The target is a response regulator from the Bacteroidota/Chlorobiota group.

Target sequence: MSKAKILIVEDDNMLCTVFEMFLEELGYEHCGTVASGEDALTHLENKQPNLILMDIHLKGKIDGIETAKLILEKYNIPIIYISGDSDVNTAIRAVLKNTYGFMTKPVYKDSLELNIEFALHKHNLINN

Starting nanobody, numbered sequentially along the chain rather than by an antibody scheme: EVQLVESGGGLVQAGGSLRLSCVASGITLGYDPLAWYRQPPGNERDWVATILNDRTGYADSVKGRFTVSRDNAKNTLYLQMNSLEPEDTATYYCWDNFHKIWGQGTLVTVSS

A model of the two together, with the target as the first chain:
Amino acid sequence: MSKAKILIVEDDNMLCTVFEMFLEELGYEHCGTVASGEDALTHLENKQPNLILMDIHLKGKIDGIETAKLILEKYNIPIIYISGDSDVNTAIRAVLKNTYGFMTKPVYKDSLELNIEFALHKHNLINN
Amino acid sequence: EVQLVESGGGLVQAGGSLRLSCVASGITLGYDPLAWYRQPPGNERDWVATILNDRTGYADSVKGRFTVSRDNAKNTLYLQMNSLEPEDTATYYCWDNFHKIWGQGTLVTVSS
């Protein structure tokens, strides 16, 4: 089986670095890291991941929720939201629409693995 | 009480070196994702370096000049800064990602 390809959408360079290190340790393929919703949309025109980690707060004109909405109009890719404490209710409402989940900061390596595997498995069941 | 305390800042001439320390009390740093940030005068706080286990990452502006490390026996995070430039002038803060705490900062001034 090929490794799952993960796109990171996050504007905090420290968190990007930590997530990239976690993905490497867990054996996932790093599909890319982008800092805005606009750049995420551009990235998807060229290279599609198996899963997206989406921070709700992003720099640029659109946040992670609006970005995910636009992505799902064109692509069938599971999205896991990453939220700060103040965004938990927003993350819950977003998950109810797409059903793949969210994680609150700080993100631990074992939690990241569990959430990715659950989302990939659920996505496979729904589409097969 | 839980705190991170930075030290080692000061005035240095361009081309010089400084070593910053960040000592934790009330928590164990362990293998938490740890970082150094800096805030230049009148600017936002910028990421400098991260250490996670044995892995390190650096902002492009400091690669090859700065080295982050930790000594778990001393519960201390370090930043070795070499070949300092005036643009490195800032207040430097340490950050523990899992505990979500900042240090108070230590001022580094690099003169021409």
């Amino acid at each position: 089986m090929s490794k799952a390809k993960i796109l990171i959408v996050e504007d905090d360079n420290m968190l990007c670095t930590v997530f990239e290190m976690f993905l490497e340790e867990l054996g996932y393929e790093h599909c890319g890291t982008v800092a805005s919703g606009e750049d995420a949309l551009t990235h998807l025109e060229n290279k599609q991941p198996n899963l997206i980690l989406m921070d709700i707060h992003l720099k640029g004109k659109i946040d992670g929720i609006e970005t995910a909405k636009l992505i799902l109009e064109k692509y069938n890719i599971p999205i896991i939201y990453i939220s700060g404490d103040s965004d938990v209710n927003t993350a819950i409402r977003a998950v109810l629409k797409n059903t793949y989940g969210f994680m609150t900061k700080p993100v631990y390596k074992d939690s990241l693995e569990l959430n990715i595997e659950f989302a990939l498995h659920k996505h496979n069941l729904i589409n097969n | 009480e839980v705190q991170l305390v930075e030290s080692g800042g000061g005035l240095v001439q361009a081309g010089g070196s400084l070593r910053l320390s960040c000592v934790a009390s009330g928590i164990t740093l362990g293998y938490d994702p740890l970082a150094w940030y800096r805030q230049p005068p009148g600017n936002e706080r910028d990421w400098v370096a991260t250490i996670l286990n044995d892995r390190t990452g650096y902002a492009d502006s400091v690669k090859g000049r700065f080295t982050v490390s930790r000594d778990n026996a001393k519960n201390t995070l370090y930043l070795q800064m070499n070949s300092l430039e005036p643009e490195d002038t800032a207040t430097y803060y340490c950050w523990d990602n899992f505990h979500k705490i900042w240090g108070q900062g230590t001022l580094v001034t690099v003169s021409s």

Every structure and binding outcome here is a prediction drawn from a modelled interface, not a measurement.

Trial 1 swaps T to P at position 50, in the binder's CDR2, where the threonine only grazes the target's helical residues M14, T17 and V18. The P50 variant is predicted to bind far worse, so the starting design remains the baseline. No reliable bound arrangement emerges. Proline restricts the backbone and removes its amide hydrogen, which may distort the base of CDR2.

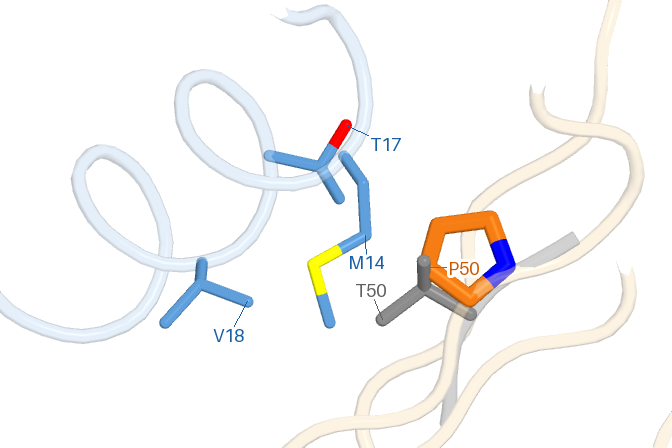
T to P at position 50, laid onto the baseline's pose near target M14, T17 and V18, with the old side chain gray, the new one orange and the target's residues blue. Dashes in these pictures mark polar contacts in a single prediction; the description keeps to bonds found in a majority of the models.

Trial 2 swaps R to Y at position 55. This CDR2 arginine lies against the target's M21 and forms salt bridges with E24 and E25. For predicted binding, the swap is very harmful. The model cannot place the variant with confidence, plausibly because a neutral ring is a poor substitute for a positive charge beside these glutamates.

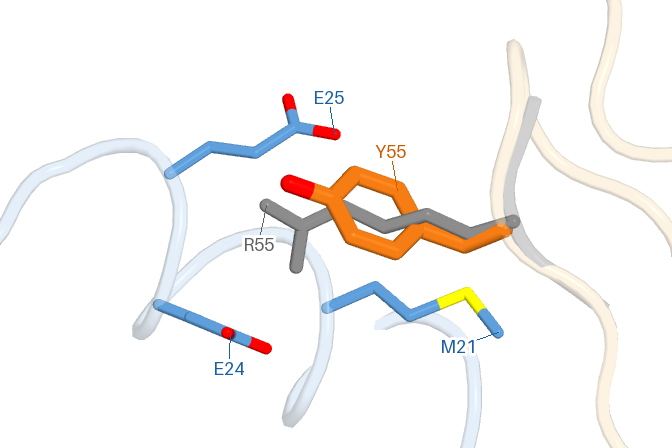
R to Y at position 55, laid onto the baseline's pose beside target M21, E24 and E25.

Trial 3 swaps N to I at position 97, a CDR3 residue resting on the target's M14. For the binder carrying I97, the modelled association is disfavored relative to the baseline. Isoleucine still touches M14, and the binder's F98 gains the target's F22, but binder residues P33 and A35 lose V18 and M14 respectively. The branched side chain may shift how the binder sits on the helix.

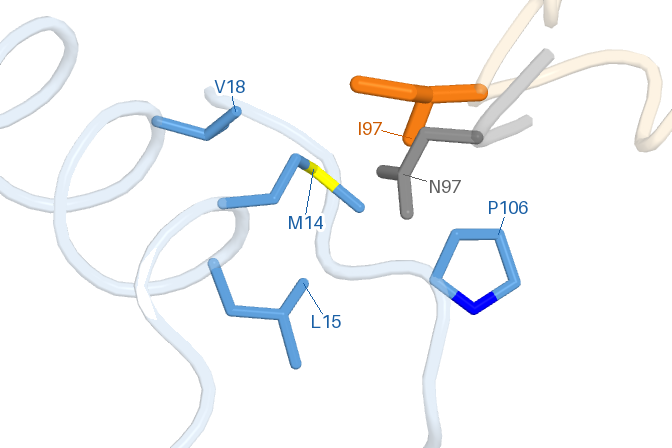
N to I at position 97, with target M14, L15, V18 and P106.

Trial 4 swaps F to I at position 98, where the CDR3 phenylalanine presses against P106 and Y108 in a target loop. Should this swap be made, recognition of the target is expected to deteriorate sharply. No dependable pose results. Proline and tyrosine both pack well with aromatic rings, so hydrophobicity alone may not be enough here.

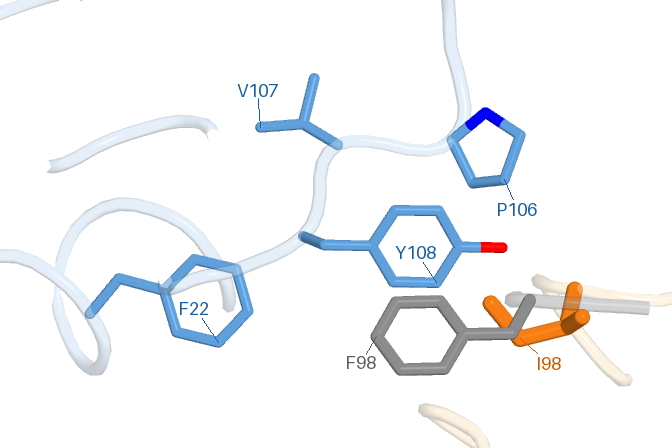
F to I at position 98, with target F22, P106, V107 and Y108.

Trial 5 swaps L to I at position 52. The CDR2 leucine nestles against M21 and F22 on the target helix. Owing to this swap, the predicted complex weakens greatly, and its geometry becomes uncertain. The two side chains are the same size, so shape is the likely cause: isoleucine branches right next to the backbone, which may disturb the loop or its fit.

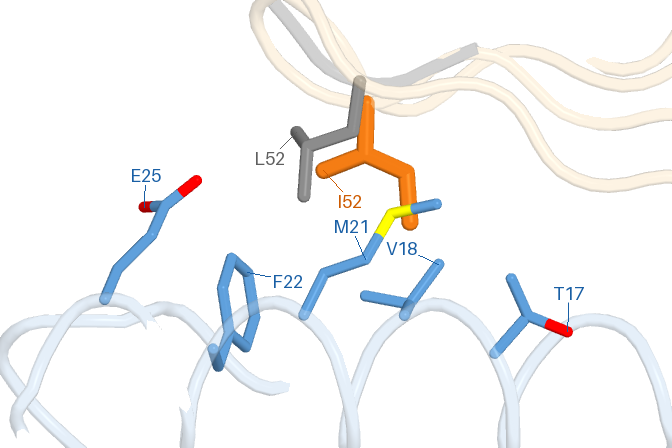
L to I at position 52, laid onto the baseline's pose near target M21 and F22.

Trial 6 combines T to Y at position 50 with L to W at position 52. The threonine brushes the target's M14, T17 and V18, while the leucine covers M21 and F22. For this variant, computed binding deteriorates severely. It finds no convincing placement. The added bulk may crowd the helix, though neither swap can be blamed individually.

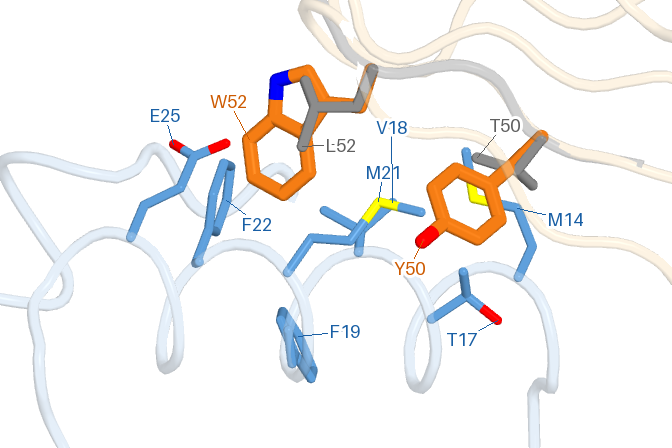
T to Y at position 50 and L to W at position 52, laid onto the baseline's pose along target M14, T17, V18, M21 and F22.

Trial 7 swaps T to S at both positions 50 and 56, in CDR2. T50 lightly touches the target's M14, T17 and V18, and T56 skims M21. The double serine variant is predicted to bind far worse, with no well-defined pose. Such faint contacts hardly explain the loss. Each swap removes only a methyl group, so one or both threonines may help to shape the loop.

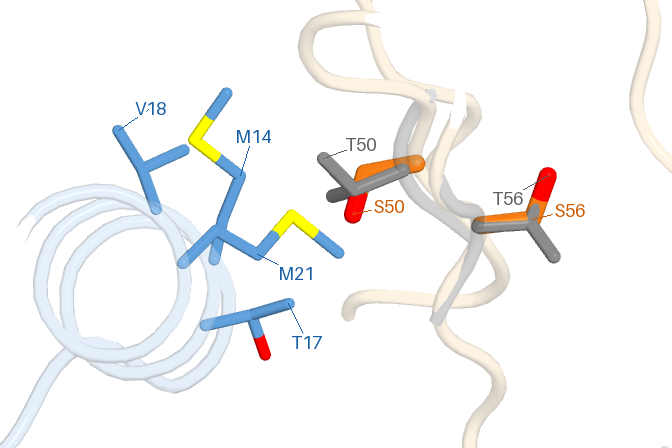
T to S at positions 50 and 56, laid onto the baseline's pose near target M14, T17, V18 and M21.

Trial 8 swaps N to G at position 53, a CDR2 residue in marginal contact with the target's E25. For predicted binding, the swap is about neutral, and it is not carried forward. Glycine makes no lasting contact with the target, which suggests that the asparagine side chain contributes little.

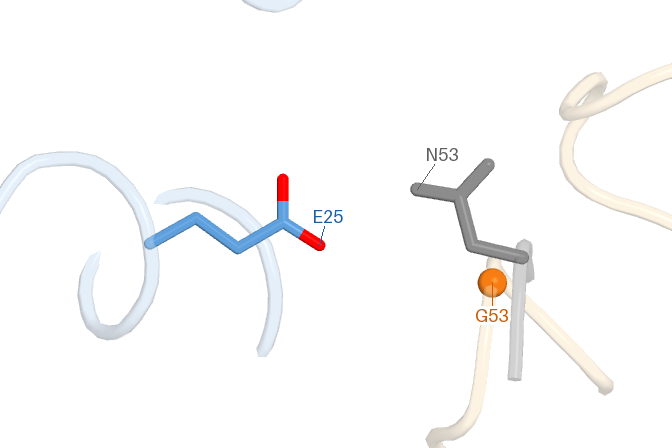
N to G at position 53, with target E25.

Trial 9 swaps F to L at position 98, replacing the ring that lies on the target's P106 and Y108. For the binder carrying L98, the modelled association is strongly disfavored. Leucine reaches the same residues, while the binder's A35 loses the target's M14. Together with the isoleucine result, this suggests that touching the loop is not sufficient and that a broad, flat ring matters.

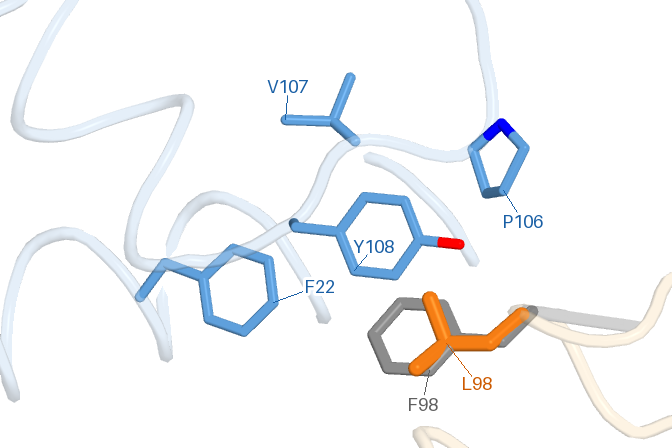
F to L at position 98, with target F22, P106, V107 and Y108.

Trial 10 swaps Y to H at position 31, in CDR1, where the tyrosine has no consistent contact with the target. With this swap, recognition is expected to improve, and H31 joins the baseline. Histidine makes no consistent contact either, so the contacts do not explain the gain. An indirect effect on the shape of CDR1 is possible.

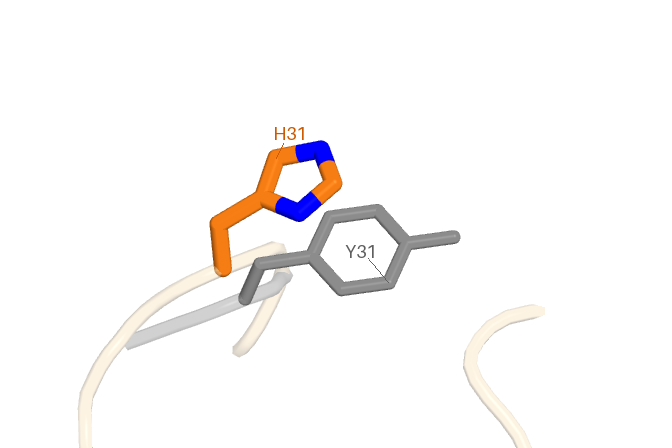
Y to H at position 31, with no target residue close enough to be drawn.

Trial 11 pairs R to V at position 55 with N to Y at position 97. The arginine touches the target's M21 and pairs with E24 and E25, and the asparagine sits on M14. Owing to these swaps, the predicted complex weakens greatly. V55 keeps only M21. Y97 touches M14, L15 and P106 and hydrogen bonds to the backbone of V107. Elsewhere on the binder, T50 gains M14, Y37 loses it, and F98 loses P106. The missing salt bridges are a plausible cause, in line with trial 2, but the swaps cannot be separated.

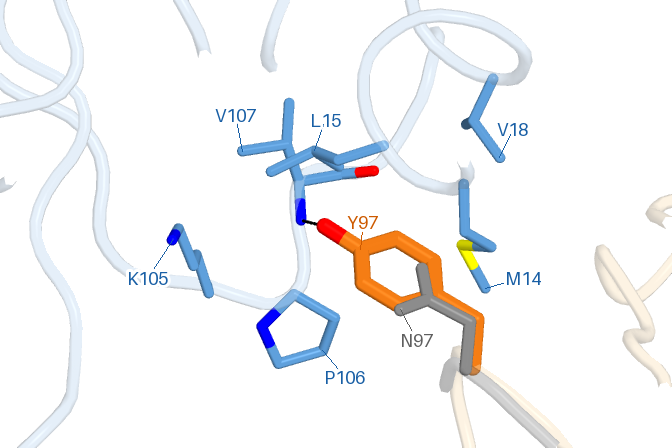
N to Y at position 97, with target M14, L15, P106 and V107.

Trial 12 revisits N to I at position 97, now alongside H31, again replacing the asparagine that contacts the target's M14. For this variant, computed binding deteriorates. Isoleucine keeps M14, but the binder's P33 once more loses V18, and T50 loses T17. The repeat supports the idea that isoleucine here loosens neighboring contacts on the helix.

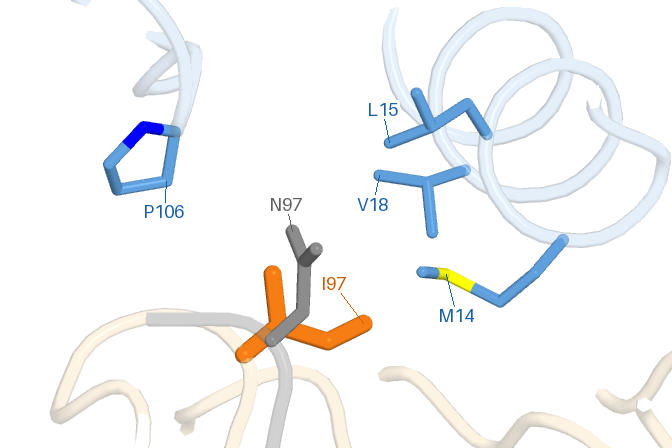
N to I at position 97, with target M14, L15, V18 and P106.

Trial 13 combines F to Y at position 98 with K to E at position 100, both in CDR3. The phenylalanine lies on the target's P106 and Y108. The lysine forms a salt bridge with D85, hydrogen bonds to the backbone of K105 and touches P106. This variant is predicted to bind better, and both swaps enter the baseline. Y98 packs against F22 and Y108 and hydrogen bonds to the backbone of K109. E100 keeps P106 but gives up the lysine's polar bonds and brings a like charge close to D85. The tyrosine's new contacts may outweigh that cost, although no variant isolates either swap.

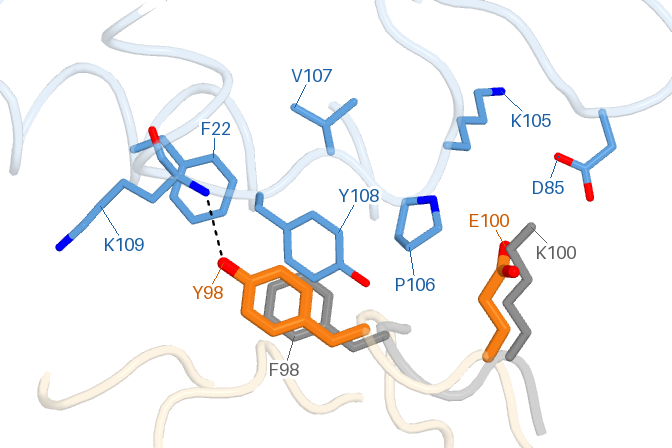
F to Y at position 98 and K to E at position 100, with target F22, D85, K105, P106, Y108 and K109.

Trial 14 swaps T to R at position 50, where the baseline's threonine now rests against the target's T17 and M21. For predicted binding, the swap is very harmful, leaving no trustworthy pose. A long, charged side chain probably fits poorly against this largely nonpolar stretch. Every variant altered here has fared badly, which points to a need for threonine's particular size and shape.

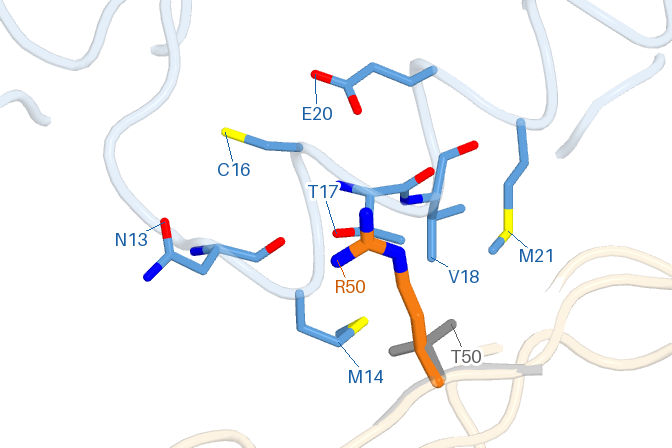
T to R at position 50, laid onto the baseline's pose near target M14, T17, V18 and M21.

Trial 15 swaps Y to R at position 98. The tyrosine contacts the target's F22 and Y108 and bonds to the backbone of K109. For the binder carrying R98, the modelled association is heavily disfavored. Arginine touches Y108 and makes a backbone hydrogen bond with it, but the F22 and K109 contacts disappear, and the binder's T50 loses T17. A flexible, charged chain seems unable to fill the space between helix and loop as a ring does.

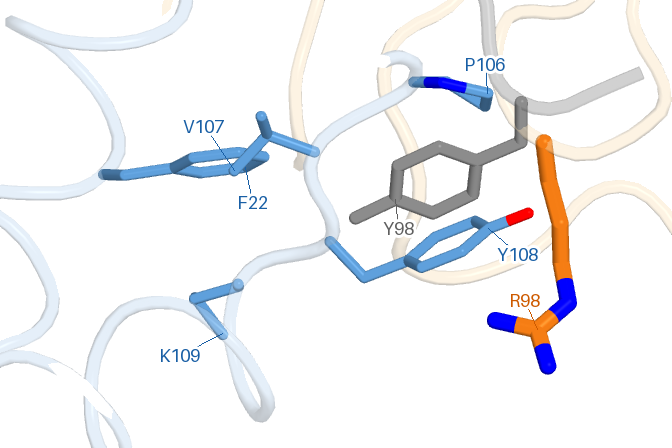
Y to R at position 98, with target F22, P106, Y108 and K109.

Trial 16 swaps L to Y at position 52, where the leucine lies over the target's M21 and F22. Should this swap be made, recognition is expected to improve, so Y52 becomes part of the baseline. Tyrosine keeps both contacts and extends to E25, with which it forms a hydrogen bond. It likely suits a patch where nonpolar surface borders an acidic residue, offering a ring to one and a hydroxyl to the other.

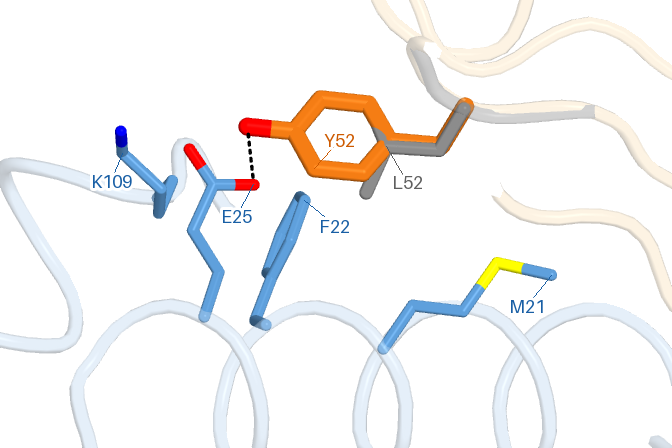
L to Y at position 52, with target M21, F22, E25 and K109.

Trial 17 swaps Y to V at position 52, replacing the ring that spans the target's M21 and F22 and bonds to E25. Owing to this swap, the predicted complex weakens. Valine touches V18, M21 and F22 but falls short of E25. The binder's T50 also loses M21, and R55 no longer packs against E25. Lost reach is a likely reason, and valine shares isoleucine's branching next to the backbone.

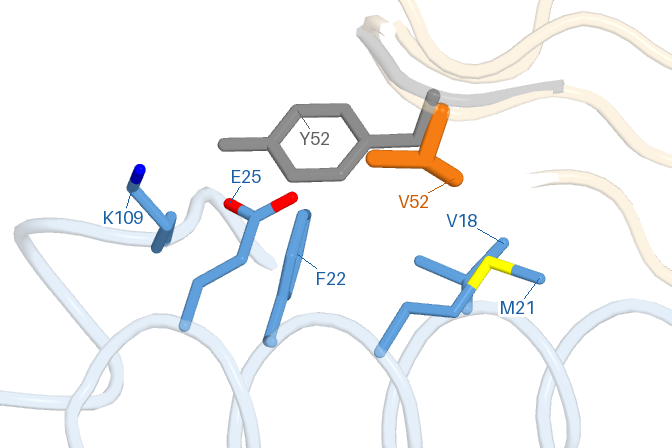
Y to V at position 52, with target V18, M21, F22 and E25.

Trial 18 pairs G to F at position 57 with Y to M at position 98. The CDR2 glycine just grazes the target's T17 and M21, while the tyrosine contacts F22, Y108 and the backbone of K109. For this variant, computed binding deteriorates steeply, and no credible pose is found. Losing the ring at 98 fits the earlier pattern, but new bulk at 57 could also be responsible.

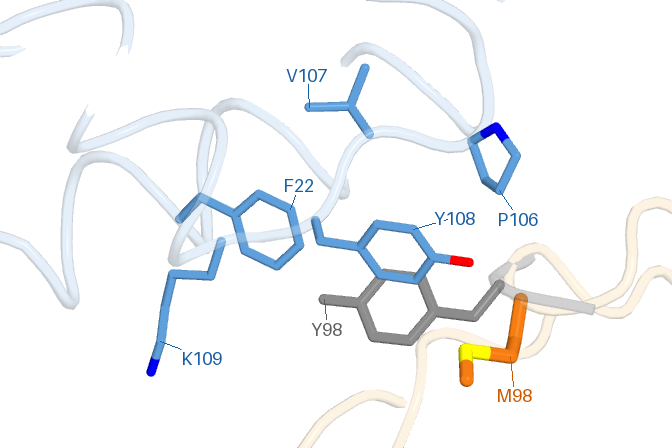
Y to M at position 98, with target F22, P106, Y108 and K109.

The best design is the baseline set in trial 16, carrying Y to H at position 31, L to Y at position 52, F to Y at position 98 and K to E at position 100. It has a confidently modelled interface and is predicted to bind far better than the starting nanobody.

Final sequence: EVQLVESGGGLVQAGGSLRLSCVASGITLGHDPLAWYRQPPGNERDWVATIYNDRTGYADSVKGRFTVSRDNAKNTLYLQMNSLEPEDTATYYCWDNYHEIWGQGTLVTVSS

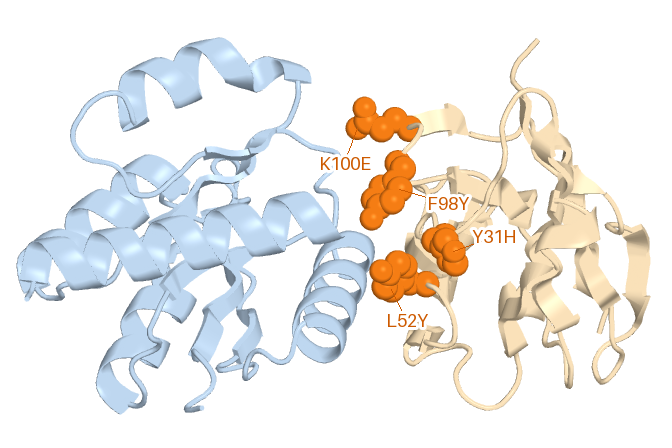
The whole final complex, with the target pale blue, the binder pale orange and the side chains that differ from the start as orange spheres.

The predictions favor a binder that covers the target's helix from N13 to E25 and also reaches the stretch from P106 to K109. On the helix, the binder's framework residue Y37 meets M14, W47 meets N13, M14 and T17, and P33 in CDR1 meets V18 and F22. These binder positions were never varied, so their tolerance is unknown. In CDR2, the models favor threonine at 50 against T17 and M21, tyrosine at 52 to cover M21 and F22 while bonding to E25, and arginine at 55 to pair with E24 and E25.

In CDR3, they favor an aromatic ring at 98, with the final tyrosine touching the target's F22 and Y108 and bonding to the backbone of K109. Asparagine is preferred to isoleucine at 97. The binder's E100 rests on the target's P106, and although the salt bridge to D85 appears dispensable alongside Y98, glutamate has no demonstrated benefit of its own. Histidine at 31 is favored without any steady target contact.

The predictions argue against replacing the binder's T50, removing the positive charge at 55, putting isoleucine or valine at 52, or using a nonaromatic side chain at 98. Even conservative swaps can be costly here, so shape appears to matter as much as hydrophobicity.